# Antibody Fv variants against a ribosomal subunit interface protein

The starting design is an antibody Fv of 238 residues that has no reliably defined position on its target, the ribosomal subunit interface protein of Candidatus Moranbacteria (possibly a single domain of it). All structures and effects here are computed: prediction, rather than experiment, settles each outcome.

Target sequence: MQIRYLFNGEKVSQKTRDYLEKKIEKFNKFLEKILRIEVEIEKDKKNFFRVEIMIKIPGSIYRSEEISESIEGSLDMTLEKIQQQIRKEKGKTRIARKRGAQSIKKKIVIDPNARF

Starting design: VH: EVQLLESGGGLVQPGGSLRLSCAASGFTFSSYGMSWVRQAPGKGLEWVSSIRARRNRIYYADSVKGRFTISRDNSKNTLYLQMNSLRAEDTAVYYCARSPFFFSPDENAFDVWGQGTTVTVSS VL: QAVLTQPASLSASPGASASLTCTLRSGLKVKYYAIYWYQQKPGSPPQYLLRYASDDDKQQGSGVPSRFSGSKDASANAGILLISGLQSEDEADYYCMIFDTGAYVFGGGTKLTVL

Modelled complex:
């Protein structure tokens, strides 16, 4: 599992990295295999912190972002949103398979401007 | 064929300025991040600066922060490096390289390199 | 303390294997990094060889022979480039790289000699 950090406007401490890693290890309970996690942390001019997270698994990407007064708060809210996306997708897949459906549409949230 | 071609290297005195260019072809330039990587004579590779496609984000190595400015012109498929307040330790071959995606399903890191342009800072 | 440490040189015989290490500093855990590998021959720019994060998340560079492969040694906190069936043209400098905290960081490089 790869974790990539991108910092803008604030240097992120080892303590913040350790916090994220601990949260991600608990997140493994919801996913069979996490391939890559990408995290952007941006401090704005009002000292608010935007955290954007992408989690890649085989065949799917989950992405969300949140802004709050702390890195950890934004991180927790962003992960909660991603967890909700995962639970919703898993619920759709189980229902479709019970009913004999061929396939379900997977939601992949990709910012079209999030290219290099 | 994907190609990167650097130009603008030369001999310059300490405290001087120089502008490097990197002409790109064979790919959708505006969709990729771009980077400068340098190599001092007989030494290893050192990342200098990157510019992302998304949000116009720019990153510098600490050794060049405040002196170098990376920019791009997507209409000309060209990457630039403005180098000011040059020092002897900036003497190197400067490579242009295509950067990995961030927040993308696919990722390649510096998968295409230019041939390099030589910058010599000497009195 | 350097972020990535590579041995300065390594020698191996034609037909043998070479194992090039890229050790991360304390405080970084190799399990969380993709390790990128580059080959550089004298007078030439670096060339991308491969990326290894895990057996399920790896990529061979275009045209790079399968005798080049990546792995990790978690107990040594290191990425590994394995070159099997060594050929004379494999004599080159080899660099590892990671993405760390908004920066790309290269190792110091290993000069591989094929004798």
């Amino acid at each position: 599992m790869q974790i990539r950090y991108l910092f803008n406007g604030e240097k992120v401490s080892q303590k913040t990295r350790d916090y994220l890693e601990k949260k991600i290890e608990k997140f493994n309970k919801f996913l069979e295999k996490i391939l890559r996690i990408e995290v952007e942390i941006e401090k704005d001019k009002k000292n608010f912190f935007r955290v954007e997270i992408m989690i890649k698994i085989p065949g799917s990407i989950y992405r969300s972002e949140e802004i709050s007064e702390s890195i950890e708060g934004s991180l927790d809210m962003t992960l909660e949103k991603i967890q909700q996306q995962i639970r919703k997708e898993k619920g759709k897949t189980r229902i479709a398979r019970k009913r004999g459906a061929q396939s379900i549409k997977k939601k992949i949230v990709i910012d079209p401007n999030a290219r290099f | 064929e994907v190609q990167l071609l650097e130009s603008g290297g030369g001999l310059v005195q300490p405290g001087g300025s120089l502008r490097l260019s990197c002409a790109a072809s064979g790919f959708t330039f505006s969709s990729y991040g771009m980077s400068w990587v340098r190599q001092a004579p007989g030494k290893g590779l050192e990342w200098v600066s990157s510019i992302r496609a998304r949000r116009n984000r720019i990153y510098y190595a600490d050794s060049v922060k405040g002196r170098f400015t990376i920019s791009r012109d997507n209409s000309k498929n060209t990457l630039y490096l403005q180098m000011n307040s040059l020092r002897a330790e900036d003497t190197a071959v400067y490579y242009c390289a295509r950067s990995p995606f961030f927040f993308s399903p696919d990722e390649n890191a510096f998968d295409v390199w230019g041939q390099g342009t030589t910058v010599t800072v000497s009195s | 303390q350097a972020v990535l440490t590579q041995p300065a040189s390594l020698s191996a015989s034609p037909g043998a294997s070479a194992s090039l290490t890229c050790t991360l500093r304390s405080g970084l855990k190799v399990k969380y990094y993709a390790i990128y590998w580059y080959q550089q021959k004298p007078g030439s720019p670096p060339q991308y060889l491969l990326r290894y994060a895990s057996d399920d998340d790896k990529q061979q560079g275009s045209g790079v022979p399968s005798r080049f492969s990546g792995s990790k040694d978690a107990s040594a906190n290191a990425g590994i480039l394995l070159i099997s069936g060594l050929q004379s043209e494999d004599e080159a400098d080899y660099y590892c790289m990671i993405f760390d905290t908004g920066a790309y960081v290269f190792g110091g490089g290993t000069k591989l000699t094929v004798l």

Residues are numbered sequentially along each chain, not by an antibody scheme, and binder residues are marked VH or VL. Each step is made on the running best and compared with it.

## CDR-L3 and the neighbouring loops

Step 1 introduces VL F99I, and predicted binding is essentially unchanged. The Fv has no well-defined placement with either hydrophobic side chain at this CDR-L3 position, so there are no contacts to compare. The starting design remains the running best.

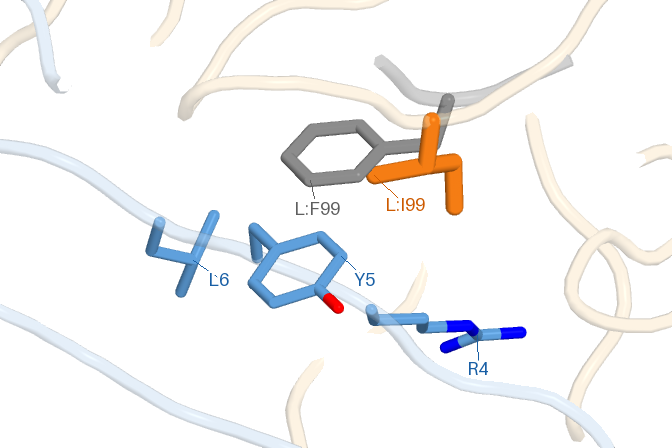
VL F99I is shown with the old side chain in gray, the new one in orange, and target R4, Y5 and L6 in blue. Here and below, any dashes link polar atoms that lie close in one sampled model; the text counts only contacts that most of the models share.

Step 2, VL A34S+D100E+Y104N, is expected to hurt. It adds a hydroxyl in CDR-L1, and in CDR-L3 it lengthens an acid and removes an aromatic ring. The placement stays uncertain, so no contact or single mutation can be blamed. All three are dropped.

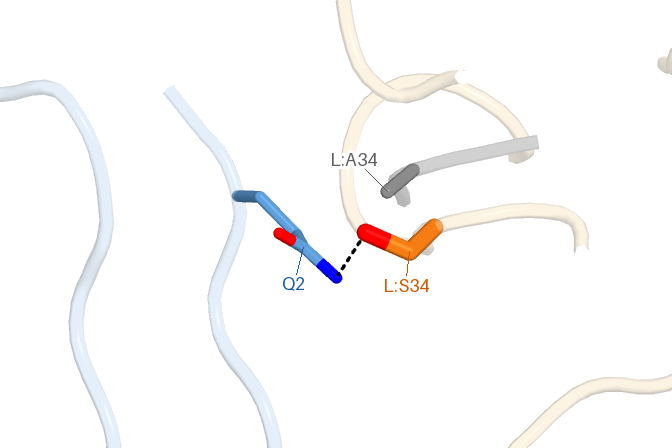
VL A34S is shown beside target Q2.

Step 3 combines VH F101D+E107P with VL T101N and is predicted to stabilize the complex greatly. The Fv now adopts a defined position. In CDR-H3, VH D101 grazes target R4, and VH P107 rests against target R36. In CDR-L3, VL N101 lies against target K11, V12 and R17 and hydrogen-bonds to the V12 backbone.

An acid plausibly suits the surroundings of an arginine, proline may stiffen the loop, and an amide is a natural partner for exposed backbone. Their contributions cannot be separated here, and all three enter the running best.

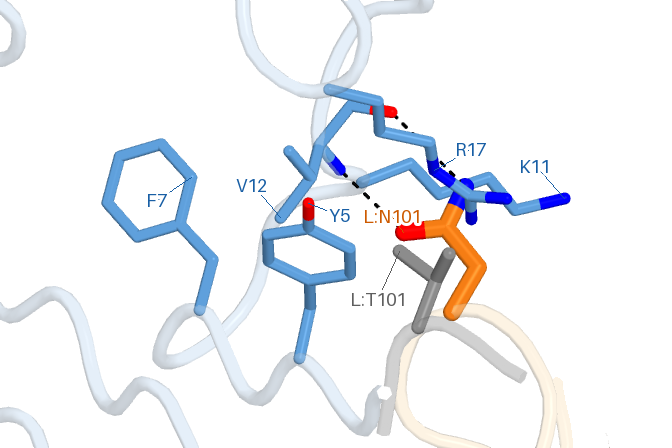
VL T101N is shown with target Y5, F7, K11, V12 and R17.

With VL N101R in step 4, predicted binding is reduced. Arginine contacts target F7, but it gives up the hydrogen bond to target V12 and brings a positive charge close to target R17. Elsewhere, the salt bridge from VH R54 to target E40 breaks. These costs appear to outweigh new packing of VH F103 on target V39 and VL F99 on target L6. Asparagine is retained.

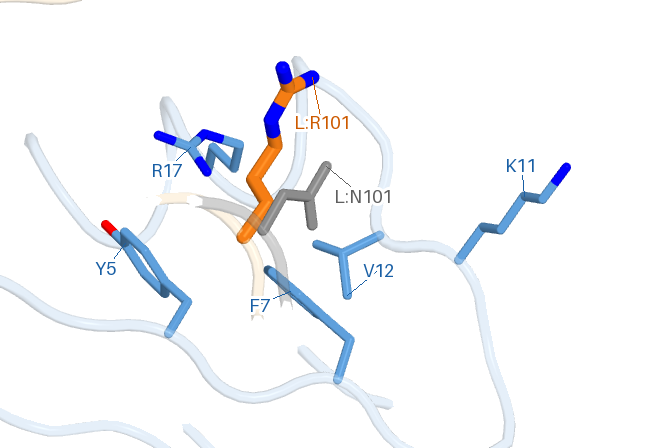
VL N101R is shown among target Y5, F7, K11, V12 and R17.

## CDR-L2 at the rim

Step 5, VL S54N, is predicted to impair binding severely. Neither residue holds a consistent contact with the target, so local chemistry does not explain the result. The losses lie elsewhere: VH R54 no longer pairs with target E40, and both VL Y33 and VL N101 lose contacts with target R17. An indirect shift in how the Fv sits is possible. Serine stays.

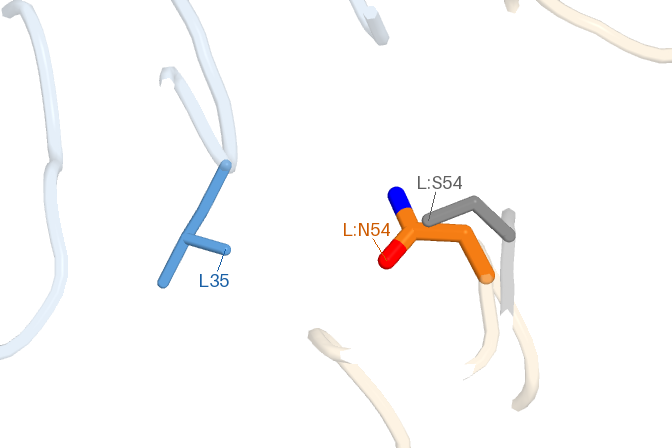
VL S54N is shown with target L35.

## The light chain along the target's first strand

In step 6, VL F99Q is predicted to destabilize the complex. Phenylalanine lies against target R4, and glutamine keeps that contact while adding a hydrogen bond. The bond may be a poor exchange for an aromatic ring beside a cation, and VL N101 also loses its packing against target R17. The mutation is discarded.

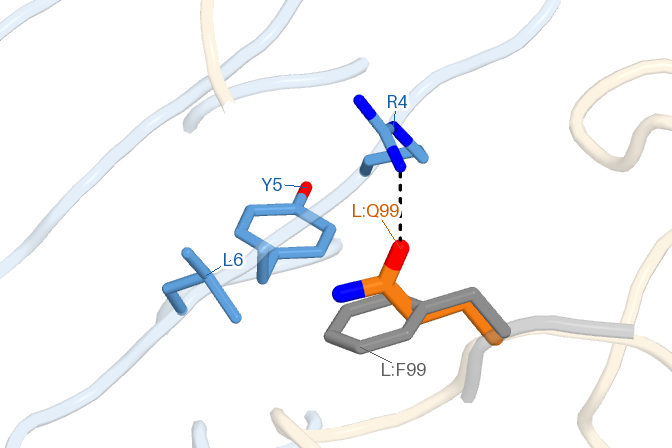
VL F99Q is shown beside target R4, Y5 and L6.

VL G102S, in step 7, is expected to help. Glycine only brushes target Y5 and L6. Serine forms a backbone-to-backbone hydrogen bond with target Y5, bonds to the backbone of target F7 and E10, and touches target G9. A small polar residue thus seems to fasten CDR-L3 to the strand and the segment after it.

The wider interface also adjusts. VH K65 bonds to the backbone of target G9 and VH F103 meets target V39, while VH R55 approaches the like-charged target R115. The VH R54 salt bridge to target E40 is lost, as are the contacts of VL Y33 and VL N101 with target R17. The same losses accompany step 5, so they alone do not dictate an outcome. VL S102 is carried forward.

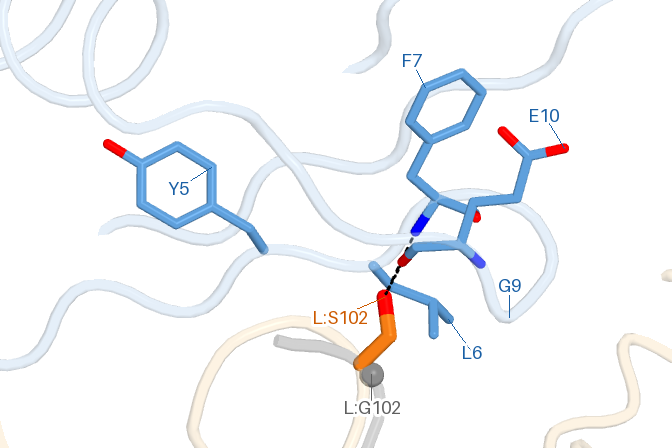
VL G102S is shown with target Y5, L6, F7, G9 and E10.

Step 8 makes VL Y32H in CDR-L1, which is predicted to impair binding. Tyrosine lies across target M1, I3 and E21. Histidine preserves the backbone pairing with target I3 and bonds to the backbone of target M1, but its smaller ring does not reproduce the packing, which probably matters more. VL Y36 also loses a hydrogen bond to target Q2 and VL D57 leaves target L35, although VH R55 gains contact with target R50. Tyrosine is kept.

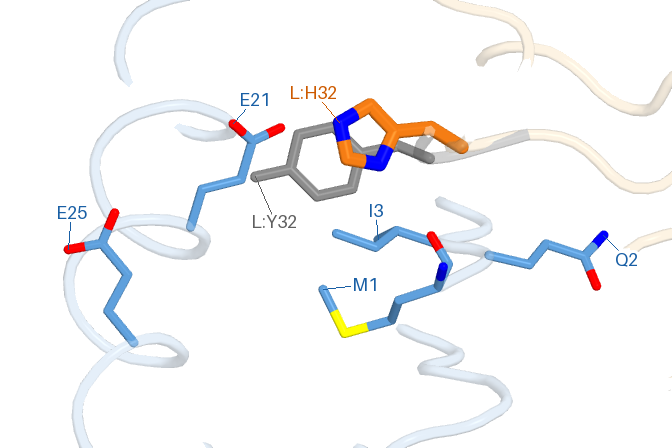
VL Y32H is shown with target M1, Q2, I3, E21 and E25.

With VL F99E in step 9, predicted binding is improved. Glutamate still lies against target R4 and now forms a salt bridge with it. Given the result for glutamine in step 6, charge is the likely advantage.

In CDR-H2, VH R54 regains its salt bridge to target E40 while nearing the positive target R50, and VH R57 meets target N8. The contacts of VH K65, F103 and P105 with target G9, V39 and R36, respectively, are lost. VL E99 joins the running best.

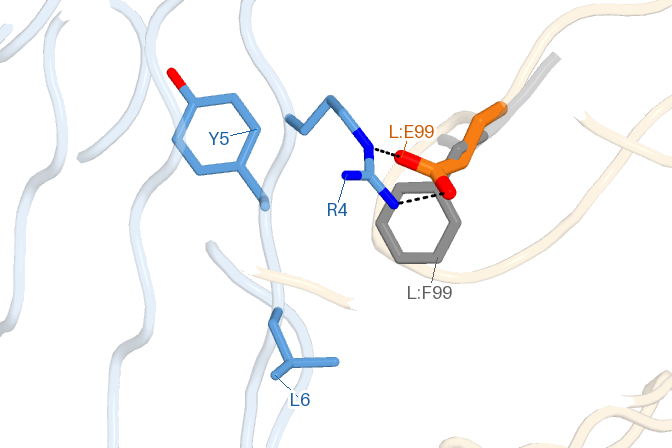
VL F99E is shown next to target R4, Y5 and L6.

Step 10, VL N101G, is expected to hurt. In the running best, asparagine fits against target F7, K11, V12 and R17 and bonds to the V12 backbone. Glycine has no side chain to do either and only skims target Y5. VL S102 also loses a bond to the backbone of target Y5, and VL D57 parts from target L35. The site appears to need filling, and asparagine remains.

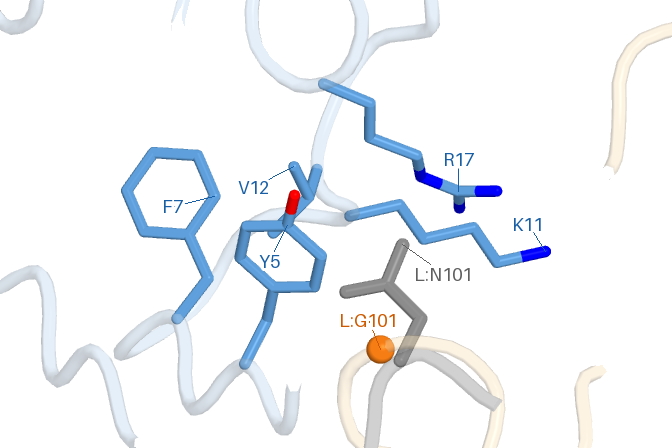
VL N101G is shown with target Y5, F7, K11, V12 and R17.

## CDR-H3 and CDR-L1 near the target's N-terminus

In step 11, VH D101Y is predicted to destabilize the complex greatly. The aspartate residue uses its backbone to hydrogen-bond with target R4, whereas tyrosine finds no lasting partner. VH Y59 also loses its bond to the backbone of target F7. Because tyrosine has the same backbone atoms, its bulk or lack of charge may act by altering the loop's shape or position. The running best is unchanged.

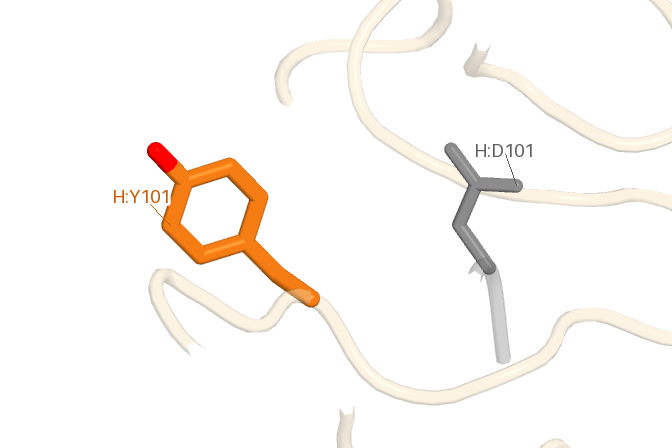
VH D101Y is shown with the old binder laid onto the new pose and no target residue close enough to draw.

Step 12 introduces VL Y32I, and predicted binding is reduced. Isoleucine keeps the packing and backbone pairing with target I3, but lacks tyrosine's contacts with target M1 and E21 and its hydrogen bond to target E25. The VL K31 salt bridge to target E25 also goes, along with bonds from VH Y59 and VL S102 to the target backbone. Together with step 8, this suggests that the position needs tyrosine's reach from strand to helix. The mutation is not kept.

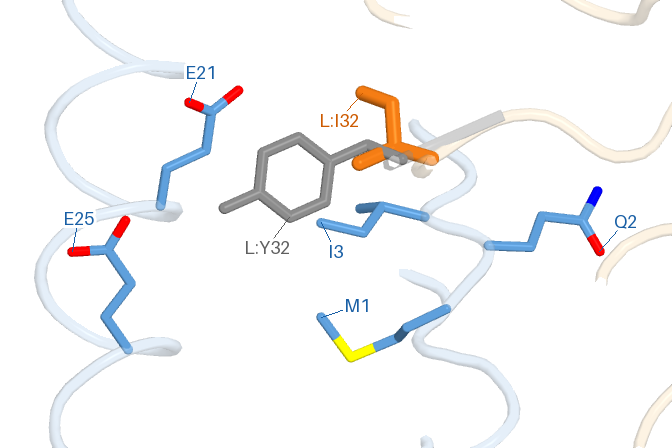
VL Y32I is shown among target M1, Q2, I3, E21 and E25.

## CDR-H2 and the light-chain loops

Step 13 joins VH R57H to VL Y33S+S54Q and leaves predicted binding about the same. VH H57 still lies against target L6 and N8 and adds a hydrogen bond to the latter. It gives up salt bridges to target E40 and E42, but also removes a positive charge near target R50.

VL S33, like the tyrosine it replaces, makes only glancing contact. VL Q54 reaches target L35 and bonds to the backbone of target M1. Gains and losses may cancel, so no single mutation is shown to be neutral. None is carried forward.

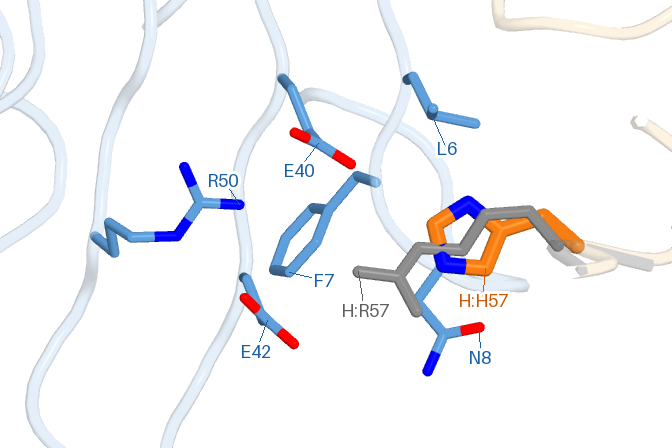
VH R57H is shown with target L6, F7, N8, E40, E42 and R50.

Step 14, VH D101Y with VL D56F+N101Y, is predicted to impair binding severely. VH Y101 touches target F116 instead of bonding to target R4. VL F56 trades a salt bridge with target K33 for a faint contact with target L35. VL Y101 lies against target Y5, V12 and R17 and bonds to R17, but loses the bond to the V12 backbone.

VL S102 gains a bond to the backbone of target F7 as VH Y59 loses one, VL D57 leaves target L35, and the VL D100 salt bridge to target R17 breaks. VH D101Y is very damaging alone in step 11, so the cost of the other two mutations is uncertain. All are dropped.

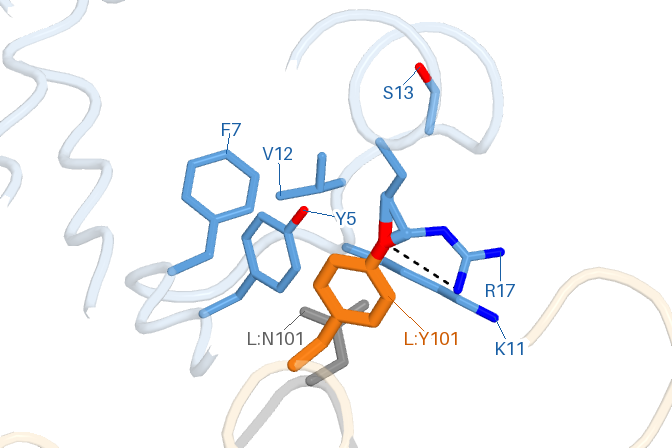
VL N101Y is shown with target Y5, F7, K11, V12, S13 and R17.

In step 15, VL E99Q is expected to hurt greatly. Glutamine stays against target R4, but a neutral hydrogen bond replaces the salt bridge. VH D101, VH Y59 and VL S102 lose hydrogen bonds to target R4, F7 and Y5, respectively. New contacts from VH R55 to target E65 and from VH P105 to target R36 and I61 do not make up the difference. Because the two side chains are nearly identical in shape, the comparison points strongly to charge. Glutamate is retained.

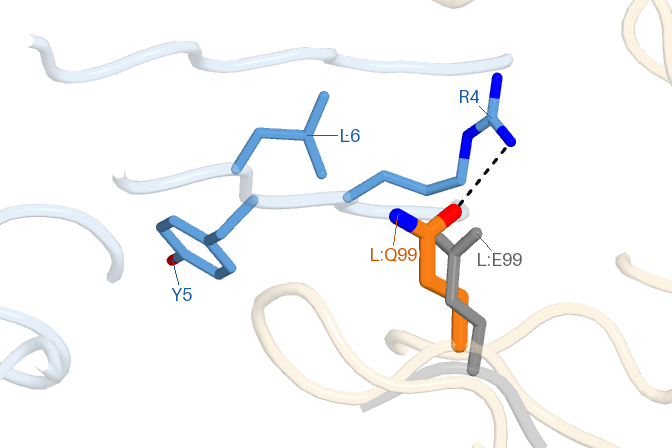
VL E99Q is shown beside target R4, Y5 and L6.

## The interface as a whole

The best design overall is that of step 9, which carries VH F101D+E107P and VL F99E+T101N+G102S. Its predicted binding is greatly improved over the start, and its interface is modelled with confidence.

Final design: VH: EVQLLESGGGLVQPGGSLRLSCAASGFTFSSYGMSWVRQAPGKGLEWVSSIRARRNRIYYADSVKGRFTISRDNSKNTLYLQMNSLRAEDTAVYYCARSPDFFSPDPNAFDVWGQGTTVTVSS VL: QAVLTQPASLSASPGASASLTCTLRSGLKVKYYAIYWYQQKPGSPPQYLLRYASDDDKQQGSGVPSRFSGSKDASANAGILLISGLQSEDEADYYCMIEDNSAYVFGGGTKLTVL

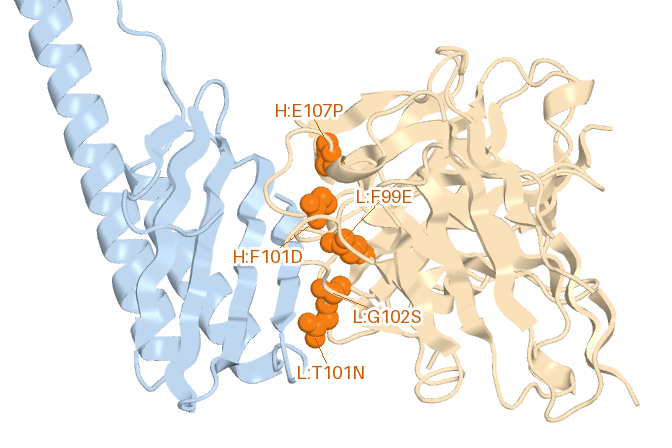
The whole final complex is shown with the target in pale blue, the binder in pale orange, and side chains that differ from the start as orange spheres.

The predictions favor a binder that follows the target's first strand, pairing with its backbone at target I3 and Y5 and offering a negative charge to target R4. The preferred side chains are tyrosine at VL 32 to span strand and helix, glutamate at VL 99 for the salt bridge, asparagine at VL 101 to bond with the backbone of target V12, and serine at VL 102. In CDR-H3, aspartate is favored over tyrosine at VH 101. VH P107 rests on target R36, although its own contribution is never isolated.

Other modelled contacts are not tested individually. VH F102 and F103 cover the target's sheet around E38, while VH R54, R55 and R57 meet the acidic patch of target E40, E42 and E52. VL K29, K31 and D100 complement target E21, E25 and R17 on the helix, and VL D56 pairs with target K33.

The predictions disfavor a neutral amide at VL 99, smaller side chains at VL 32, and either glycine or a positive charge at VL 101. They also disfavor asparagine at VL 54, for reasons the contacts leave unclear. On this surface, a new hydrogen bond is not expected to repay the loss of a well-placed charge at VL 99 or of broad aromatic packing at VL 32.